The target is the CRESS-DNA virus Rep endonuclease domain of the replication-associated protein from Beet curly top virus.

Target sequence: RIQAKNIFLTYPQCSLSKEEALEQIQGIQLSSNKKYIKIARELHEDGQPHLHVLLQLEGKVQITNIRLFDLVSPTRSAHFHPNIQGAKSSSDVKSYVDKDGDTIEWGEF

Starting minibinder sequence: QTFDALFPPSAFEGLPPESGRRFREVLRARFRDARESGFSVAEIERNQRELLRRVKEIARRAAQ

A model of the two together, with the target as the first chain:
């Protein structure tokens, strides 16, 4: 059970593009409006892509469904279940927002 | 149930079999959560049909 307005999602071995992941995440209905989303794509040591997401909401939501943020591959028989963590500090959120690299953003921080 | 009537398994044709089945399970749980959060059936149906349409379009283009 998580209650937070800043949510980190980590999708290991996720072959979705950042843009596809953003579209699917934006389609998830939550009890508070989405304010800002930043998605980073990183290659792991084995060459497998990982997606890291900051989802910022306007207010706190309670998350009890651990499959709420699951995404699906439109092209392969695969789905992607993320690790879900509420942000522990504002400095962690700011560090993530300042992240450079293979990233996309939606909304306003 | 309402979700099963609106989104039968056939609604997910065009997706890879496991993706379609799994996505339907994901949408069913999201439907329940959204209802508990106060969204109307019509609001959820509209949202989920648009999301499904977008995912199926990606699948269709990749098959060309």
């Amino acid at each position: 059970r998580i209650q937070a307005k800043n949510i980190f999602l980590t999708y290991p071995q996720c072959s979705l593009s950042k843009e596809e992941a953003l579209e699917q995440i934006q389609g998830i209905q939550l009890s508070s409006n989405k304010k800002y989303i930043k998605i980073a794509r990183e290659l792991h040591e084995d060459g497998q892509p990982h997606l890291h997401v900051l989802l910022q909401l306007e207010g706190k939501v309670q998350i009890t469904n651990i499959r709420l943020f699951d995404l699906v591959s439109p092209t392969r028989s695969a789905h992607f279940h993320p690790n879900i963590q509420g942000a522990k500090s504002s400095s962690d959120v700011k560090s993530y927002v300042d992240k450079d690299g293979d990233t996309i953003e939606w909304g306003e921080f | 149930q309402t979700f099963d009537a609106l989104f039968p398994p056939s609604a997910f044709e065009g997706l890879p079999p496991e993706s379609g089945r799994r996505f339907r399970e994901v949408l069913r749980a999201r439907f329940r959560d959204a209802r508990e959060s106060g969204f109307s059936v019509a609001e959820i149906e509209r949202n989920q049909r648009e999301l499904l349409r977008r995912v199926k379009e990606i699948a269709r283009r990749a098959a060309q």

Every structure and binding outcome described here is a computational prediction, not a measurement.

## Trial 1

The triple mutant Ser19Ile/Glu43Asn/Val55Leu is about as good a predicted binder as the starting design, which remains the parent sequence. On binder helix 2, Ser19 hydrogen-bonds to the backbone of target Ser73, Arg76 and Ala78; isoleucine has no hydroxyl and instead packs against that loop. On helix 3, Asn43 gains a hydrogen bond to target Gln29, and Leu55 exchanges target Gln24 for Val72. Gains and losses may cancel.

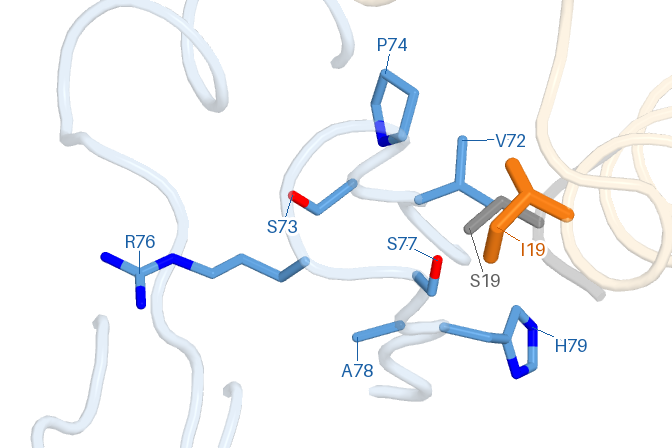
Ser19Ile beside target Val72, Pro74 and Ala78, with the old side chain gray, the new one orange and target residues blue. These views use one predicted model apiece and draw its polar contacts as dashes; some don't hold up in repeat predictions, and the text doesn't count them.

## Trial 2

Arg30Tyr/Ala34Gln/Glu43His gives a far poorer predicted binder. In the parent, Arg30 on helix 2 lies against target Ile28 and hydrogen-bonds to the backbone of target Leu68 and Asp70, while the other two residues only graze the target. Losing the arginine is a plausible cause, but the variant cannot be placed reliably.

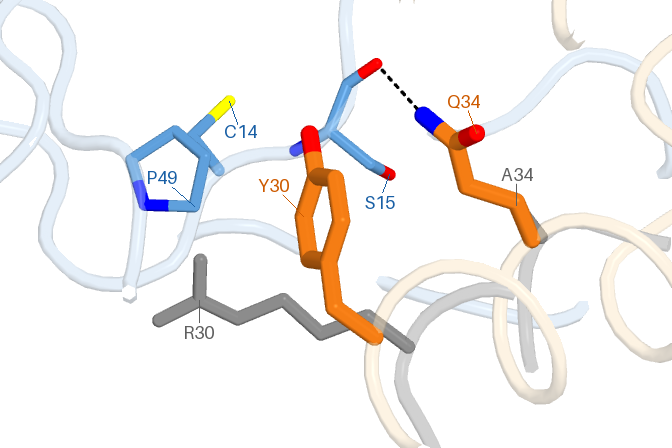
Arg30Tyr/Ala34Gln with target Cys14, Ser15 and Pro49, the parent overlaid on the variant.

## Trial 3

Ser37Gln alone makes a poorer predicted binder. Either side chain at this helix 2 position only brushes target Ser31. The binder's loop residue Phe39 shifts from target Gln29 to Ser31, so the cost may be indirect.

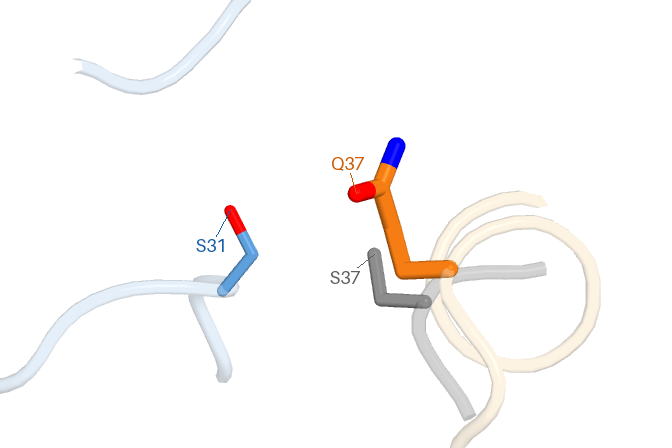
Ser37Gln beside target Ser31.

## Trial 4

With Arg22Pro/Phe23Met/Ile58Thr, the design is a much poorer predicted binder. The original residues rest on target His79, Val72 and Glu20/Pro74, respectively; the variant has no dependable docking arrangement. Proline lacks a backbone amide hydrogen and may disrupt helix 2, although its effect is not isolated.

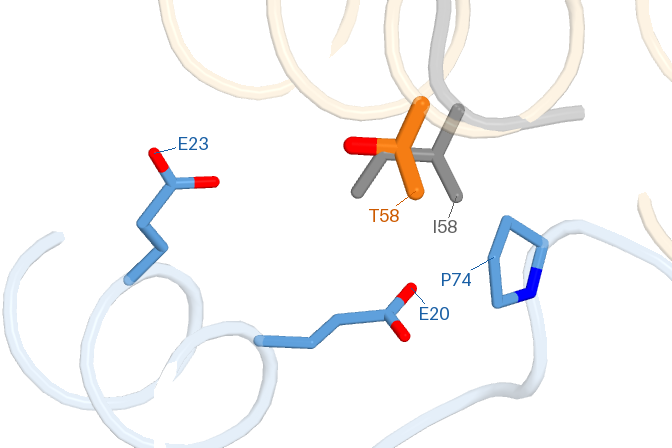
Ile58Thr near target Glu20, Glu23 and Pro74.

## Trial 5

Asp33His yields a better predicted binder and joins the parent sequence. Aspartate at this helix 2 position hydrogen-bonds to target Asn65, whereas histidine lies against target Leu68, as binder Arg30 now also does. A largely neutral ring probably covers leucine more comfortably than a carboxylate, which is costly to remove from water.

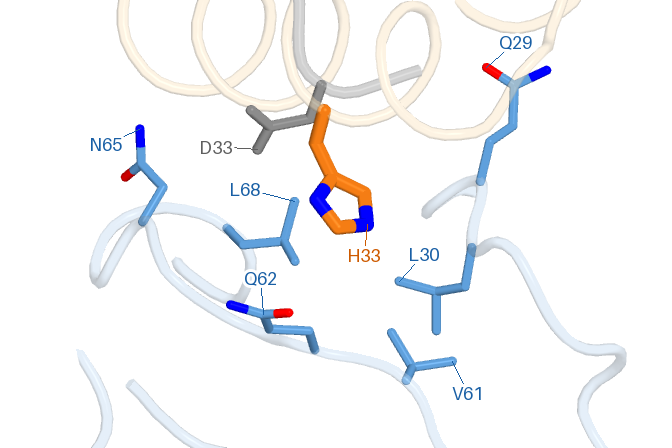
Asp33His among target Gln29, Asn65 and Leu68.

## Trial 6

Ala29Lys/Ser37Asn/Ala59Ser is a poorer predicted binder than the new parent. On helix 2, Lys29 reaches target Arg67 and Asn37 stays against target Ser31; on helix 3, Ser59 hydrogen-bonds to the backbone of target Pro74. Added contacts need not help, and setting lysine beside another positive charge may outweigh them.

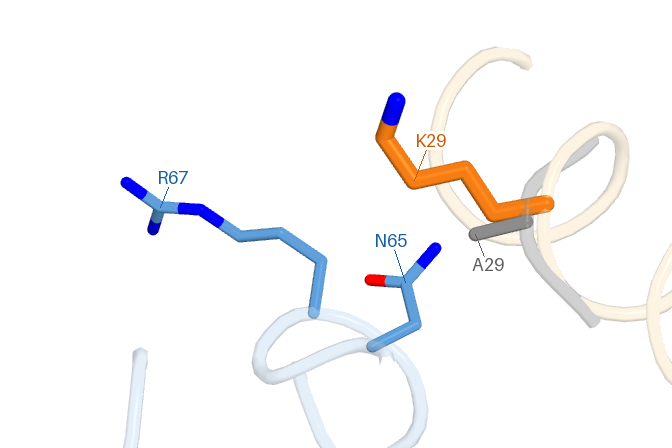
Ala29Lys near target Asn65 and Arg67.

## Trial 7

A far poorer predicted binder results from Ser19Leu/His33Asn/Asn47Ser. Its placement is too uncertain to read contacts from. The mutations remove the binder hydroxyl that holds the target's Ser73–Ala78 loop, the ring covering target Leu68, and the helix 3 amide that hydrogen-bonds to target Gly27 and Gln29. Any of these losses could matter.

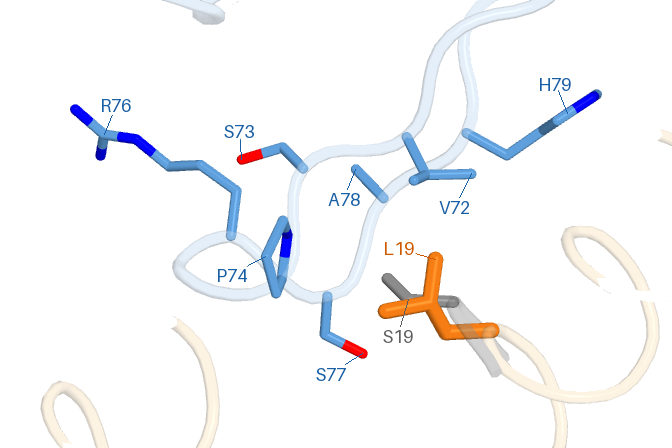
Ser19Leu beside target Ser73, Arg76 and Ala78.

## Trial 8

Ser37Gln, now in the His33 background, again gives a poorer predicted binder. Glutamine keeps serine's contact with target Ser31 and adds a hydrogen bond. Elsewhere, binder Arg22 pairs with target Asp70 but approaches the like-charged Arg67, and binder Arg54 loses its packing against target Glu23. These mixed changes offer no clear explanation.

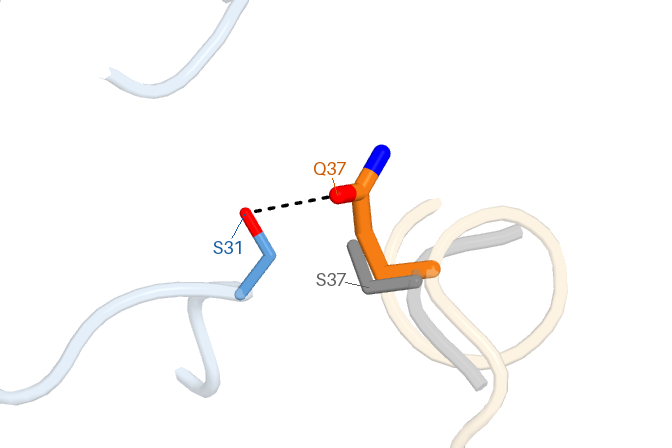
Ser37Gln and target Ser31.

## Trial 9

The single mutation Phe23Arg makes a much poorer predicted binder. Phenylalanine on helix 2 sits against target Val72; arginine instead forms a salt bridge with target Glu23, and the binder docks differently. This suggests that the hydrophobic contact helps position the binder, and that a charged side chain cannot replace it.

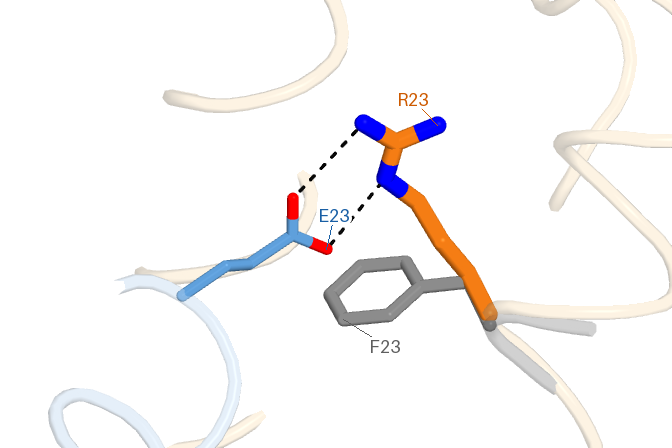
Phe23Arg with target Glu23, the parent overlaid on the variant.

## Trial 10

Ser19Thr/Arg22Leu/His33Asn is a poorer predicted binder. Binder Thr19 keeps the backbone hydrogen bonds to target Arg76 and Ala78 but loses that to Ser73. Leu22 and Asn33 retain their predecessors' contacts with target His79 and Leu68. Threonine's methyl may fit less well, or asparagine may cover the leucine less fully than histidine does.

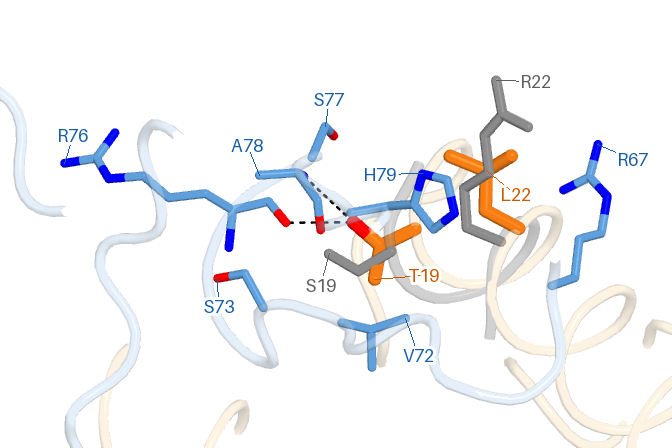
Ser19Thr/Arg22Leu near target Ser73, Arg76, Ala78 and His79.

## Trial 11

Combining Glu18Thr/Phe23His/Asn47His produces a far poorer predicted binder. The parent residues meet target Ser77, Val72 and Gly27/Gln29, respectively, but no trustworthy complex emerges for the variant. A more polar residue at binder position 23 is one suspect, given trial 9.

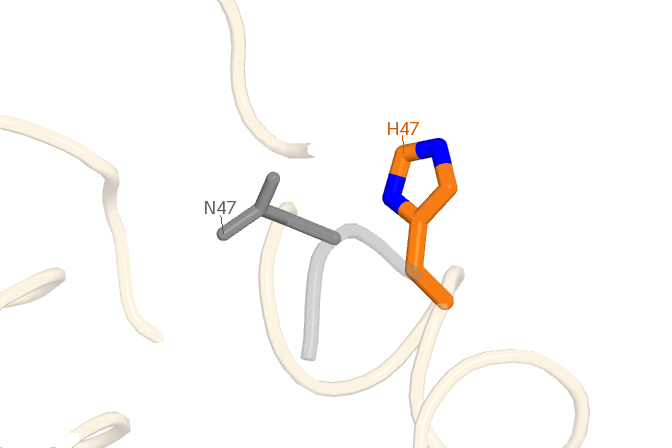
Asn47His, with the parent overlaid on the variant.

## Trial 12

Pro16Tyr is neither a better nor a poorer predicted binder, and proline stays. From the binder loop before helix 2, proline touches target Pro74 through Ser77, whereas tyrosine touches only Arg76 and Ser77. Binder Asn47 also loses its hydrogen bonds, which suggests some tolerance at both sites.

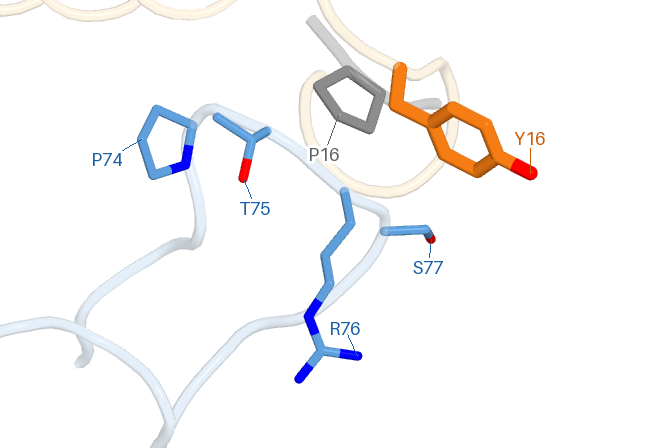
Pro16Tyr beside target Pro74, Thr75, Arg76 and Ser77.

## Trial 13

Arg22Leu/Ala29Phe/Ile58Ala gives a comparable predicted binder and is not kept. Binder Leu22 still meets target His79, Ala58 on helix 3 still meets target Pro74, and Phe29 gains contact with target Arg67. The parent's Arg22 and Ile58 appear replaceable, unless the new ring masks a loss.

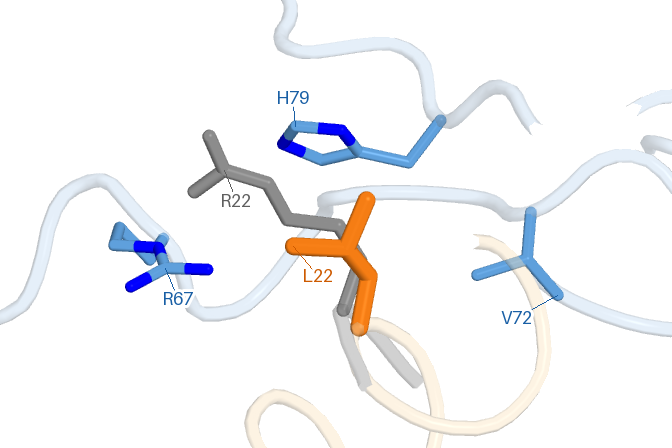
Arg22Leu near target Arg67, Val72 and His79.

## Trial 14

Arg22Asn/Arg54Trp/Val55Met is a better predicted binder and becomes the parent sequence. On helix 3, Trp54 gives up arginine's salt bridge to target Glu20 and lies against both Glu20 and Glu23. Met55 keeps valine's contact with target Pro74 and extends to Gln24 and Val72, while binder Asn22 also reaches Val72. Broader nonpolar coverage, including the glutamates' methylene groups, may explain the gain, but no single mutation can be credited.

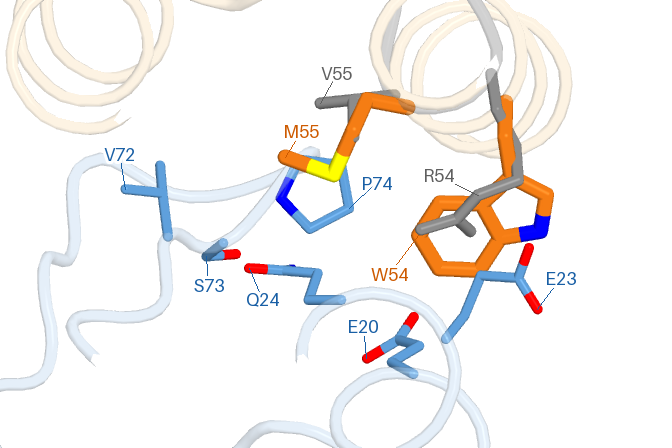
Val55Met/Arg54Trp with target Glu20, Glu23, Gln24, Val72 and Pro74.

## Trial 15

A slightly better predicted binder comes from Ala29Val/Ser37Gln/Ile58Thr, and all three mutations are carried forward. Val29 gains contact with target Arg67, Gln37 adds a hydrogen bond to target Ser31, and Thr58 touches target Glu20 as well as Pro74. Ser37Gln alone is unfavorable in trials 3 and 8, so its partners may compensate, or the new background may suit it better.

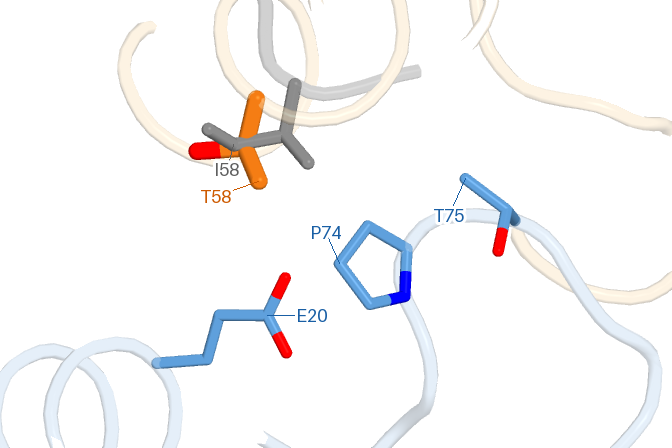
Ile58Thr beside target Glu20, Pro74 and Thr75.

## Trial 16

Glu43Gln/Glu50Lys/Trp54Leu makes a roughly equal predicted binder, leaving the parent sequence unchanged. Along helix 3, Gln43 gains a backbone hydrogen bond with target Gln29, while position 50 has no lasting target contact before or after. Leu54 keeps target Glu23 but loses Glu20, so tryptophan may not be essential.

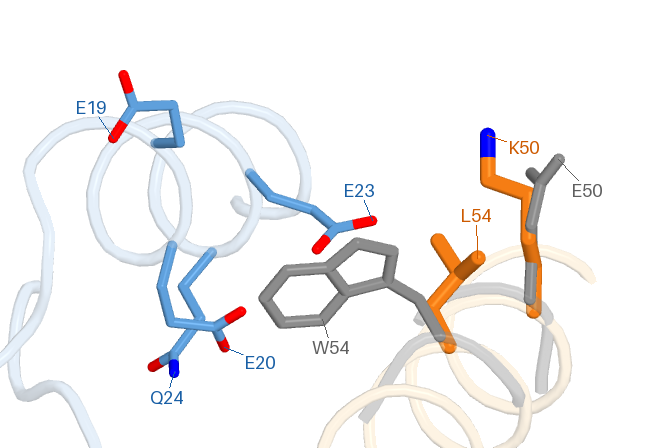
Trp54Leu/Glu50Lys with target Glu19, Glu20, Glu23 and Gln24.

## Trial 17

Glu18Gln/Arg30Thr/Phe39Thr is a far poorer predicted binder. The binder settles in a different position, where Gln18 leaves target Ser77 and Thr39 loses phenylalanine's contacts with target Gln29 and Leu30. Arg30 in the parent hydrogen-bonds to the backbone of target Gln24 and Asp70; Thr30 instead meets target Glu19, Glu20 and Glu23. Threonine is probably too short to bridge as arginine does, though the other mutations may contribute.

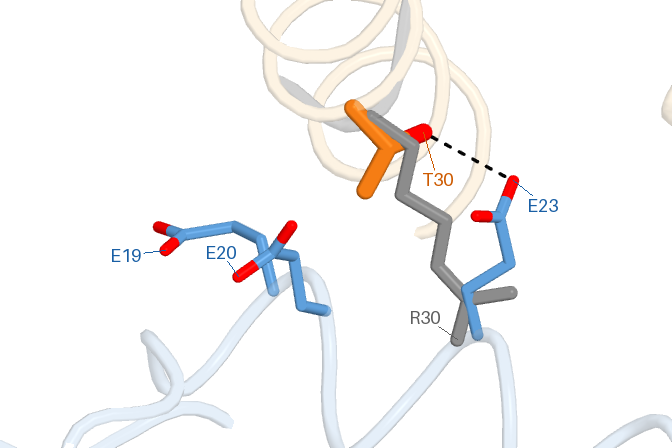
Arg30Thr with target Glu19, Glu20 and Glu23, the parent overlaid on the variant.

## What the predictions favor

The best design comes from trial 15 and carries Arg22Asn/Ala29Val/Asp33His/Ser37Gln/Arg54Trp/Val55Met/Ile58Thr. It is a far better predicted binder than the starting design, with a confidently modelled interface.

Final sequence: QTFDALFPPSAFEGLPPESGRNFREVLRVRFRHAREQGFSVAEIERNQRELLRWMKETARRAAQ

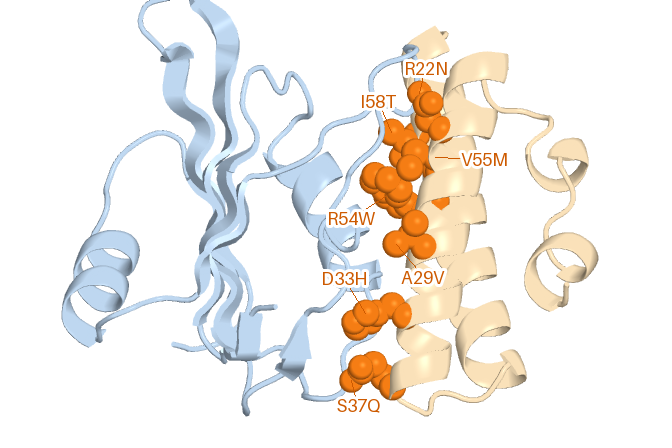
The final complex, with the target pale blue, the binder pale orange and side chains that differ from the start as orange spheres.

On binder helix 2, single mutations support hydrophobic Phe23 against target Val72 and His33 against target Leu68. The predictions also favor Arg30 and a small Ser19 hydrogen-bonding to the target backbone, although this evidence comes from combined mutations, one of which tolerates Ile19.

Beyond that helix, binder Phe39 and Asn47 cover the target's Gly27–Leu30 loop. Sizeable nonpolar residues at binder positions 54 and 55 appear to suit target Glu20, Glu23, Gln24 and Pro74, while binder positions 16, 22 and 58 accept some variety.

The predictions argue against arginine at binder position 23 and, less directly, against proline in helix 2, lysine facing target Arg67 and replacing Arg30. An extra hydrogen bond or salt bridge does not by itself make a better predicted binder.